Side-chain edits in a nanobody modelled against a toxin-activating lysine-acyltransferase

The target was a toxin-activating lysine-acyltransferase from Methylobacterium, possibly a single domain of the protein. The site comprised a strand near its N-terminus and an adjoining, largely hydrophobic surface. All structures and effects described here were computed, not measured.

Target sequence: MIETMADAAISSDLKLVQLPDANTAVGLAVRFMSGRTAYAELPFGSWSSAICNQVGRGHYAFVTDNTDKVVGYAGWAMTPEAKAEAWADQGVELSDAECREGDCLIMNTWIADTPAVHRFLVDAVRAGARDKKTIYFRRVYDDGRRRVVRIAVNEFVTGHLERNVEAALSAATQDAPLYNH

Starting nanobody, 125 residues: EVQLVESGGGLVQPGGSLRLSCAASGFYGLINVIAWFRQAPGKEREGVSGINTGDGSTYYADSVKGRFTISSDNAKNTVYLQMNSLRPEDTAVYYCARALVLSRNPLIIENYGYWGKGTLVTVSS

Predicted structure:
């Protein structure tokens, strides 16, 4: 694995950012996403509602570069394991109220403009989710099929699980949005 | 809603100790930095110490290194500042703050968007 160049870029230029005003954050996220092919052809009400919920819960972060340009976005939900598994196994949709807290992390939205931004977000999730039981991602394939990837946080093995997380997140972030969580 | 409530301030003699608490609620995410800032009379508010409660990293201003210790109890959503060997120049209103920006230096005041109302610490004979 060639990590040296990516590590230097992550350490020198990128920041995780929230905004003090939720409406401003929603506007910025919509502006960031609406020009992307994966979002431009989807029902606006569906993905923008998910963004509104993520921002309203504080379950989001922008990634900005050293010029304060937005180069990434992550949005998530927090749920008890039973609800996360119902969502993952049975496709049960979760209300905003059901996404407010719990020991499982569902990464609903993940946009990274470069591999360096992607790795920065992976590192942020590893640090910020250390007290969680399981992290869930939903991979969407070109043919529309969906698949949930589960990563057990308390069983991380250096290198191997890290690569599995990166692979799962890369598959989830092929500009395929996750809905309403 | 993000709320920050400081407690533990008071009057103490030079050389004494105090423990400040910051009860933080309403936020669980990837930007998990809480910091203490202080403002002495007639001076600008300055960074004292910060902690990333996600990975446990801690940061200290040079003026307090070795005397102050920051820690967190994530189960209680509380951050503590243990202040030992207090000096008259430590007299200030101490504010707990929550970051909106995660960057390499956590004591940059402009990165903080949520502030407590402060607790007064007086170090005097």
């Amino acid at each position: 694995m060639i990590e040296t160049m990516a590590d230097a870029a992550i350490s020198s230029d990128l920041k995780l950012v929230q905004l003090p005003d939720a409406n401003t954050a929603v506007g910025l996220a919509v502006r960031f996403m609406s020009g992307r092919t994966a979002y431009a052809e989807l029902p606006f009400g569906s993905w923008s509602s998910a963004i509104c919920n993520q921002v309203g819960r504080g379950h989001y972060a922008f990634v900005t570069d050293n010029t304060d340009k937005v180069v990434g976005y992550a949005g998530w939900a927090m749920t008890p394991e039973a609800k996360a598994e119902a969502w993952a196994d049975q496709g049960v949709e979760l209300s905003d109220a059901e996404c407010r807290e719990g020991d499982c992390l569902i990464m609903n939205t993940w946009i990274a403009d470069t591999p360096a931004v992607h790795r920065f977000l992976v590192d942020a999730v590893r640090a910020g989710a250390r007290d969680k039981k399981t992290i869930y991602f939903r991979r969407v394939y070109d043919d529309g099929r969906r698949r949930v990837v589960r990563i057990a946080v308390n069983e991380f093995v250096t290198g191997h699980l890290e690569r599995n997380v990166e692979a799962a997140l890369s598959a989830a972030t092929q500009d395929a949005p996750l809905y309403n969580h | 809603e993000v709320q920050l409530v400081e407690s533990g301030g008071g009057l103490v003699q030079p050389g004494g100790s105090l423990r400040l608490s910051c009860a933080a609620s309403g936020f669980y995410g990837l930007i998990n930095v809480i910091a203490w800032f202080r403002q002495a009379p007639g001076k600008e508010r300055e960074g004292v110490s910060g902690i990333n409660t996600g990975d446990g990293s801690t940061y200290y201003a040079d003026s307090v290194k070795g005397r102050f210790t920051i820690s967190s109890d994530n189960a209680k959503n509380t951050v503590y500042l243990q202040m030992n060997s207090l000096r008259p120049e430590d007299t200030a209103v101490y504010y707990c703050a929550r970051a909106l920006v995660l960057s390499r230096n956590p004591l940059i005041i402009e990165n903080y968007g949520y502030w407590g109302k402060g607790t007064l610490v007086t170090v005097s004979s």

Residues were numbered sequentially along each chain, not by an antibody scheme. Initially, the nanobody's CDR3 lay along target residues Lys15 to Pro20, CDR1 reached both that stretch and the surface around Trp76, and CDR2 met Arg130. Each mutant was made from, and compared with, the best design so far, termed the parent sequence.

The first mutant combined Leu30→Phe in CDR1 with Leu102→Val and Arg104→Val in CDR3. Leu30 had rested on target Trp76, Val125 and Gly128, Leu102 had packed and formed a backbone hydrogen bond with target Leu16, and Arg104 had grazed target Ser11 and Ser12. A large loss was predicted. No reliable binding geometry emerged, so the cause could not be located.

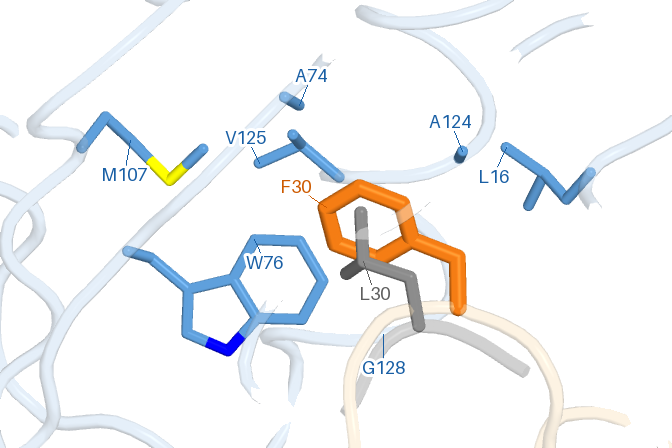
Leu30→Phe near target Trp76 and Val125, with the old side chain gray, the new one orange and target residues blue. Dashes in these pictures mark polar contacts in a single prediction; the description keeps to bonds found in a majority of the models.

Tyr28→Phe in CDR1 came with Ser103→Gly and Arg104→Asn in CDR3. Tyr28 had contacted target Met78, and Ser103 target Lys15, while Arg104 lay at the site's fringe. The mutant was predicted to bind better and became the parent sequence. Phe28 kept the Met78 contact, Gly103 only brushed Lys15, and Asn104 lightly touched target Ser12 and Asp13. Removing a positive charge near Lys15 may have helped, although no edit was isolated.

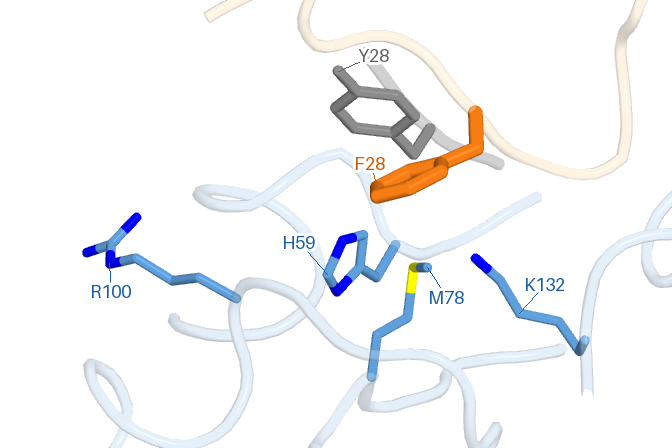
Tyr28→Phe near target Met78.

Phe28→Thr and Leu30→Ile altered CDR1 residues that packed, respectively, on target Met78 and on target Trp76, Ala124 and Val125. The pair was predicted to destabilize the complex severely. Thr28 still reached Met78, but Ile30 lost Val125. Isoleucine branches closer to the backbone than leucine and may have fitted this surface less well.

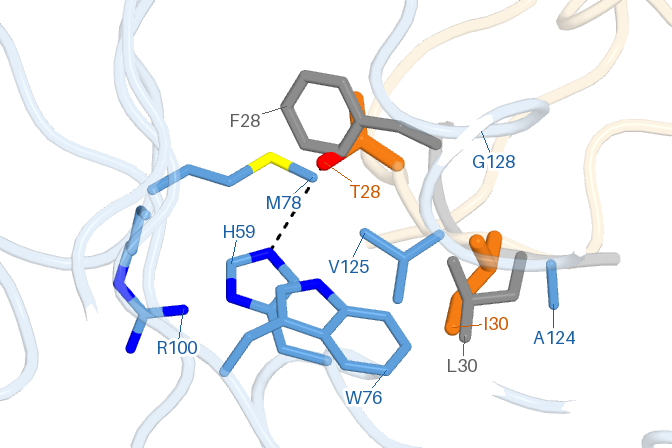
Leu30→Ile and Phe28→Thr with target Trp76, Met78, Ala124 and Val125.

Phe27→Trp changed a CDR1 residue with no lasting target contact, and Gly54→Asn a CDR2 residue that skimmed target Ala127 and Arg130. The result was a predicted gain, and both edits were carried forward. Trp27 also lacked a steady partner, whereas Asn54 packed on target Ala127 and Gly128. These small helix residues plausibly left room for a compact side chain, though Trp27 may have contributed indirectly.

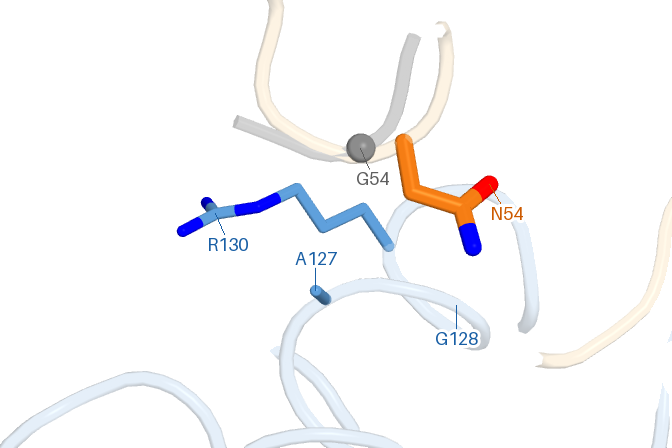
Gly54→Asn beside target Ala127, Gly128 and Arg130.

Asn54→Lys and Leu102→Val replaced the side chains lying against target Ala127 and Gly128 and against target Leu16. This mutant was predicted to bind much worse. Lys54 retained only Ala127, and Val102 kept the backbone hydrogen bond to Leu16 but lost the packing. Valine was probably too short, and lysine may have been poorly placed near the positive Arg130 of the target.

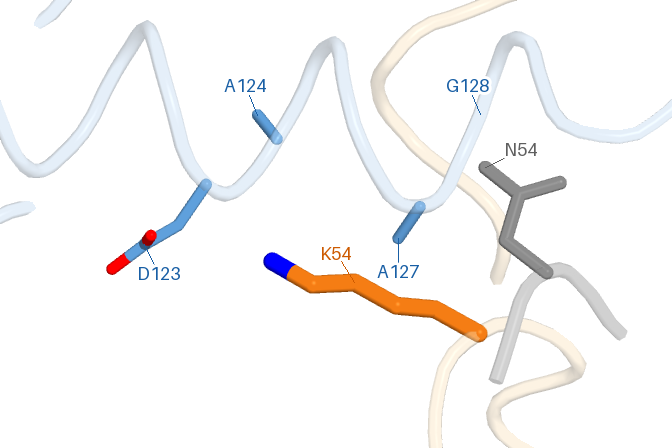
Asn54→Lys with target Ala127 and Gly128.

Leu30→Phe was then paired with Leu100→Asn in CDR3. Leu30 occupied the target's Trp76 patch, and Leu100 packed on target Gln18 and Pro20, with a backbone hydrogen bond to Gln18. The combination was predicted to be damaging. Yet Phe30 additionally reached target Met107 and Gly128, and Asn100 added a hydrogen bond to the Gln18 backbone. The contacts did not explain the loss, which might have reflected crowding by the ring or the cost of burying a polar amide.

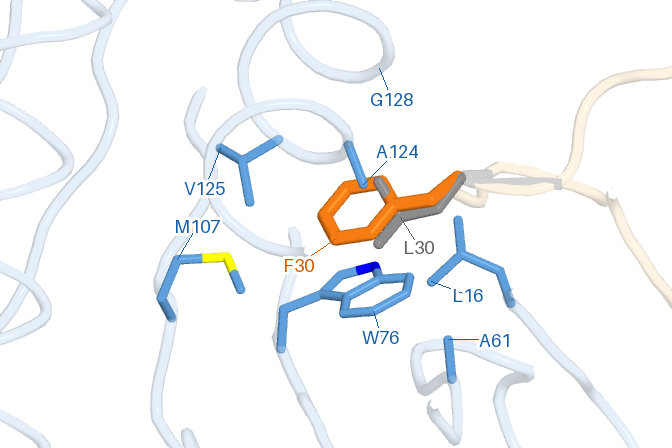
Leu30→Phe among target Trp76, Met107, Ala124, Val125 and Gly128.

Thr53→Ile in CDR2 and Asn111→Asp in CDR3 concerned residues without persistent target contacts. They were predicted to stabilize the complex and entered the parent sequence. Neither new residue engaged the target, but nanobody Asn104 gained a hydrogen bond to the backbone of target Ser12. An indirect effect on loop conformation was one possible explanation.

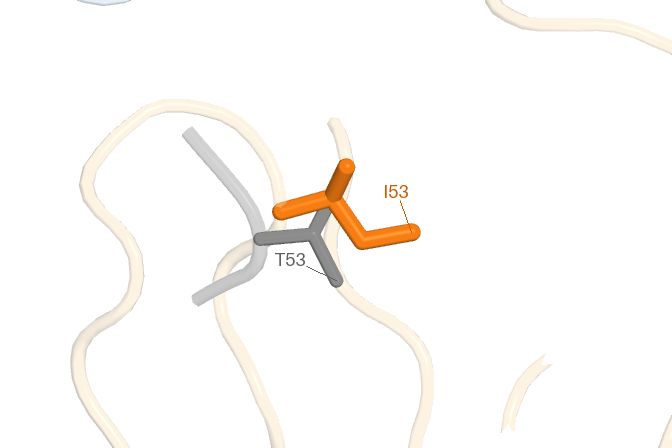
Thr53→Ile, with no target residue near enough to be drawn.

Phe28→Tyr was combined with Leu100→Phe. Phe28 by now had no regular target partner, while Leu100 lay on target Gln18 and Pro20. A loss was predicted. Tyr28 grazed target Met78, Phe100 preserved the leucine's contacts, and the nanobody shifted on the target. Accommodating the ring may have required that movement, but the contacts gave no clear cause.

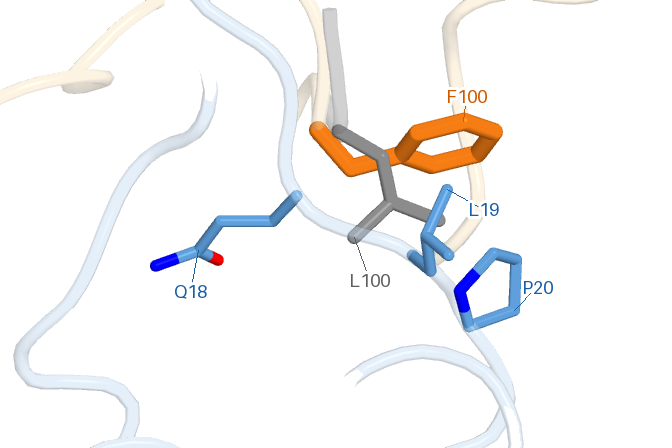
Leu100→Phe against target Gln18 and Pro20.

Trp27→Phe, Asn54→Gly and Asn104→Arg restored starting residues. Trp27 had no steady contact, Asn54 packed on target Ala127 and Gly128 and bonded through the backbone to target Arg130, and Asn104 bonded to target Ser12. The reversions were predicted to be tolerated, with no clear change, and the parent sequence was kept. In a shifted pose, Phe27 met target His59, Gly54 kept only the Arg130 bond, and Arg104 packed on target Lys15 despite their like charges. New packing may have offset what was lost, and neither asparagine appeared indispensable.

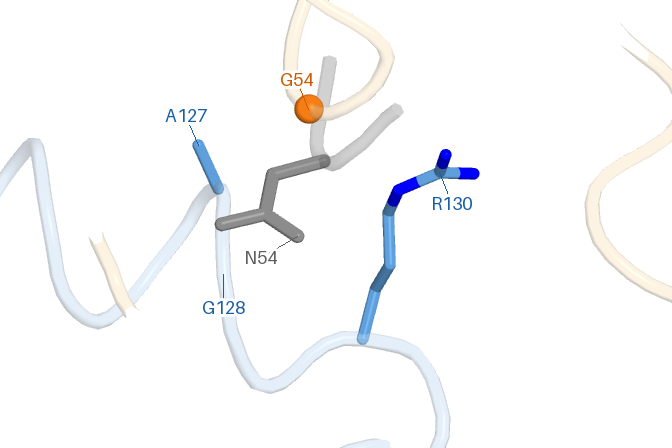
Asn54→Gly near target Ala127, Gly128 and Arg130.

Leu30→His and Ile31→His changed adjacent CDR1 residues, the former on the target's Trp76 patch and the latter on target Leu16, Val17 and Gln18. They were predicted to be highly damaging. The complex could not be modelled with confidence, and polar rings were presumably poor substitutes on these mostly nonpolar surfaces.

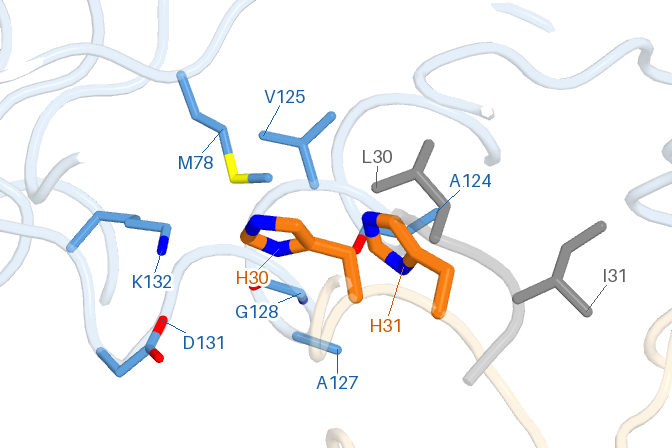
Leu30→His and Ile31→His, laid onto the parent pose, near target Ala124, Val125 and Gly128.

Gly29→Val and Leu30→Tyr enlarged a CDR1 residue that brushed target Trp76 and its neighbour on target Trp76, Ala124 and Val125. A steep predicted loss followed, with no dependable pose. Tyrosine may have been too bulky, or valine may have restricted a loop shape that glycine allowed.

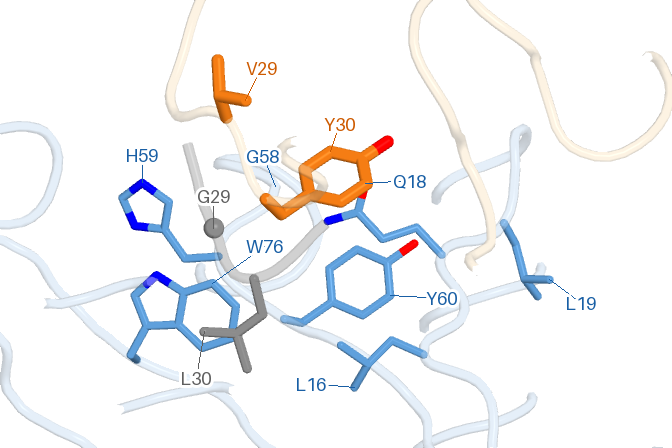
Leu30→Tyr and Gly29→Val, laid onto the parent pose, near target Leu16 and Trp76.

Trp27→Phe, Ile53→Thr and Asn54→Gly formed another set of reversions, in which only Asn54 had steadily touched the target, at Ala127, Gly128 and Arg130. These edits were predicted to destabilize the complex greatly. Gly54 merely skimmed Ala127 and Arg130, while nanobody Phe28 acquired contacts with target Trp76, Leu105 and Lys132. The same edits at 27 and 54 had been tolerated alongside Ile53 and Arg104, which suggested that Ile53 might support CDR2, although the mutants also differed at 104.

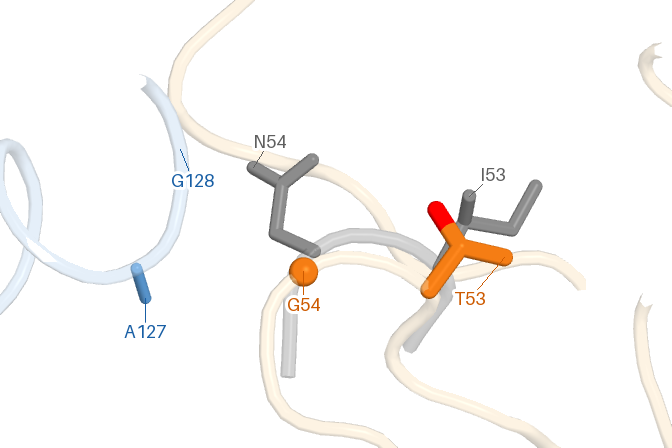
Asn54→Gly and Ile53→Thr near target Ala127 and Gly128.

Ile31→Val and Leu100→Phe affected residues covering target Leu16 to Gln18 and target Gln18 and Pro20, respectively. The mutant was predicted to bind far worse, and its placement was uncertain. Phe100 had earlier accompanied a milder loss, so shortening Ile31 may have further weakened packing along the strand.

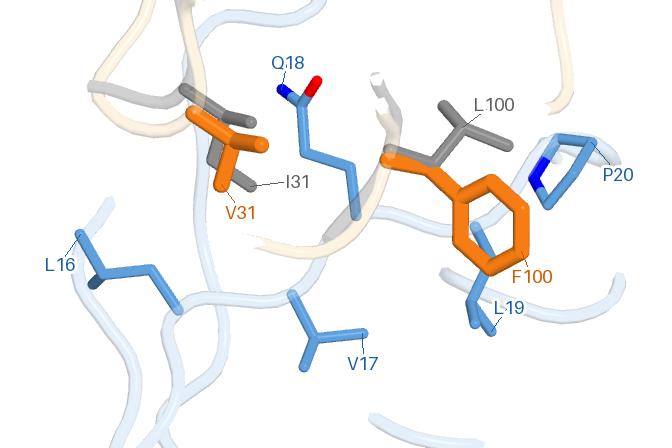
Leu100→Phe and Ile31→Val along target Leu16 to Pro20.

Asn54→Tyr and Leu102→Val revisited the contacts with target Ala127, Gly128 and Arg130 and with target Leu16. The predicted loss was large. The pose moved, Tyr54 lost Ala127 while keeping Gly128 and the Arg130 bond, and Val102 again bonded to Leu16 without packing on it. Every mutant containing Val102 had fared much worse, implicating the shorter side chain, though it was never tested alone.

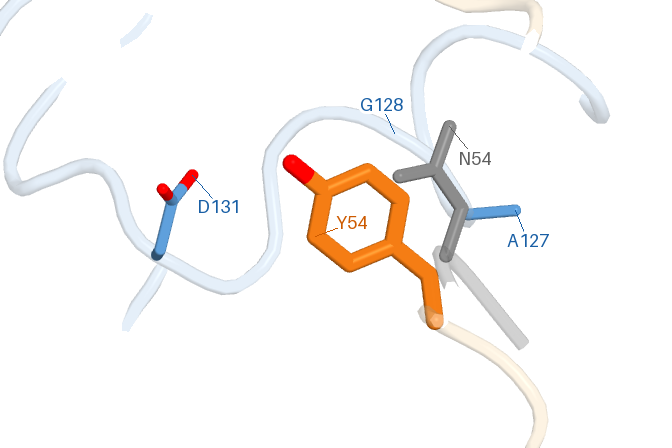
Asn54→Tyr beside target Ala127 and Gly128.

Leu30→Gly removed the side chain on the target's Trp76 patch, and Ile31→Phe enlarged the one on target Leu16 to Gln18. Together they were predicted to be severely damaging. No credible pose was obtained, and extra bulk at 31 seemingly could not replace hydrophobic packing at 30.

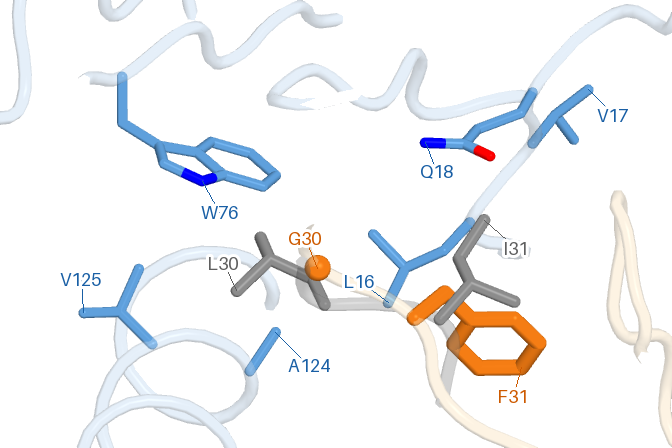
Leu30→Gly and Ile31→Phe, laid onto the parent pose, with target Leu16, Val17 and Trp76.

Trp27→Leu was paired with Asp55→Gln in CDR2. Trp27 had no consistent target contact, and Asp55 lightly touched target Ala127 and Arg130. The mutant was predicted to bind worse. Contacts at both positions were unchanged, but the nanobody shifted and its Phe28 met target Trp76 and Lys132. Loss of a negative charge near Arg130 was a possible, unproven cause.

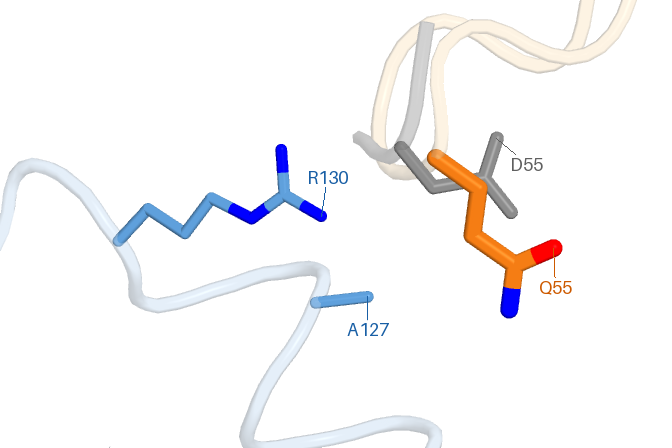
Asp55→Gln near target Ala127 and Arg130.

The best design overall carried Phe27→Trp, Tyr28→Phe, Thr53→Ile, Gly54→Asn, Ser103→Gly, Arg104→Asn and Asn111→Asp. It had a confidently modelled interface and was predicted to bind far better than the starting nanobody.

Final sequence: EVQLVESGGGLVQPGGSLRLSCAASGWFGLINVIAWFRQAPGKEREGVSGININDGSTYYADSVKGRFTISSDNAKNTVYLQMNSLRPEDTAVYYCARALVLGNNPLIIEDYGYWGKGTLVTVSS

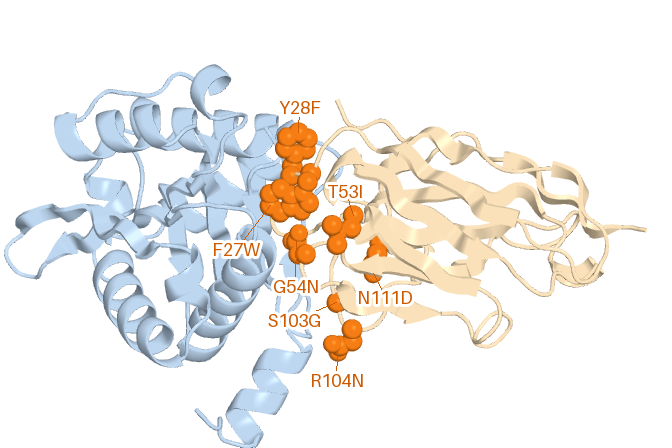
The final complex, with the target pale blue, the nanobody pale orange and side chains differing from the start shown as orange spheres.

Overall, the predictions favored a conserved aliphatic core with adjustments around it. Nanobody Leu30 covered target Trp76, Ala124 and Val125, and Ile31 covered target Leu16 to Gln18. In CDR3, Leu100 and Leu102 joined side-chain packing to backbone hydrogen bonds with target Gln18 and Leu16, while Val101 lay on target Lys15 and Val17. At the margins, the favored design had compact polar residues, Asn54 against target Ala127 and Gly128 and Asn104 bonded to target Ser12, although both were replaceable in one context. Ile53 and Asp111 appeared worth retaining together despite lying away from the target. Because edits always came in combination, individual assignments remained tentative, but the predictions argued against aromatic, polar, shorter or differently branched replacements for Leu30, Ile31, Leu100 and Leu102, and against long or bulky side chains at nanobody position 54.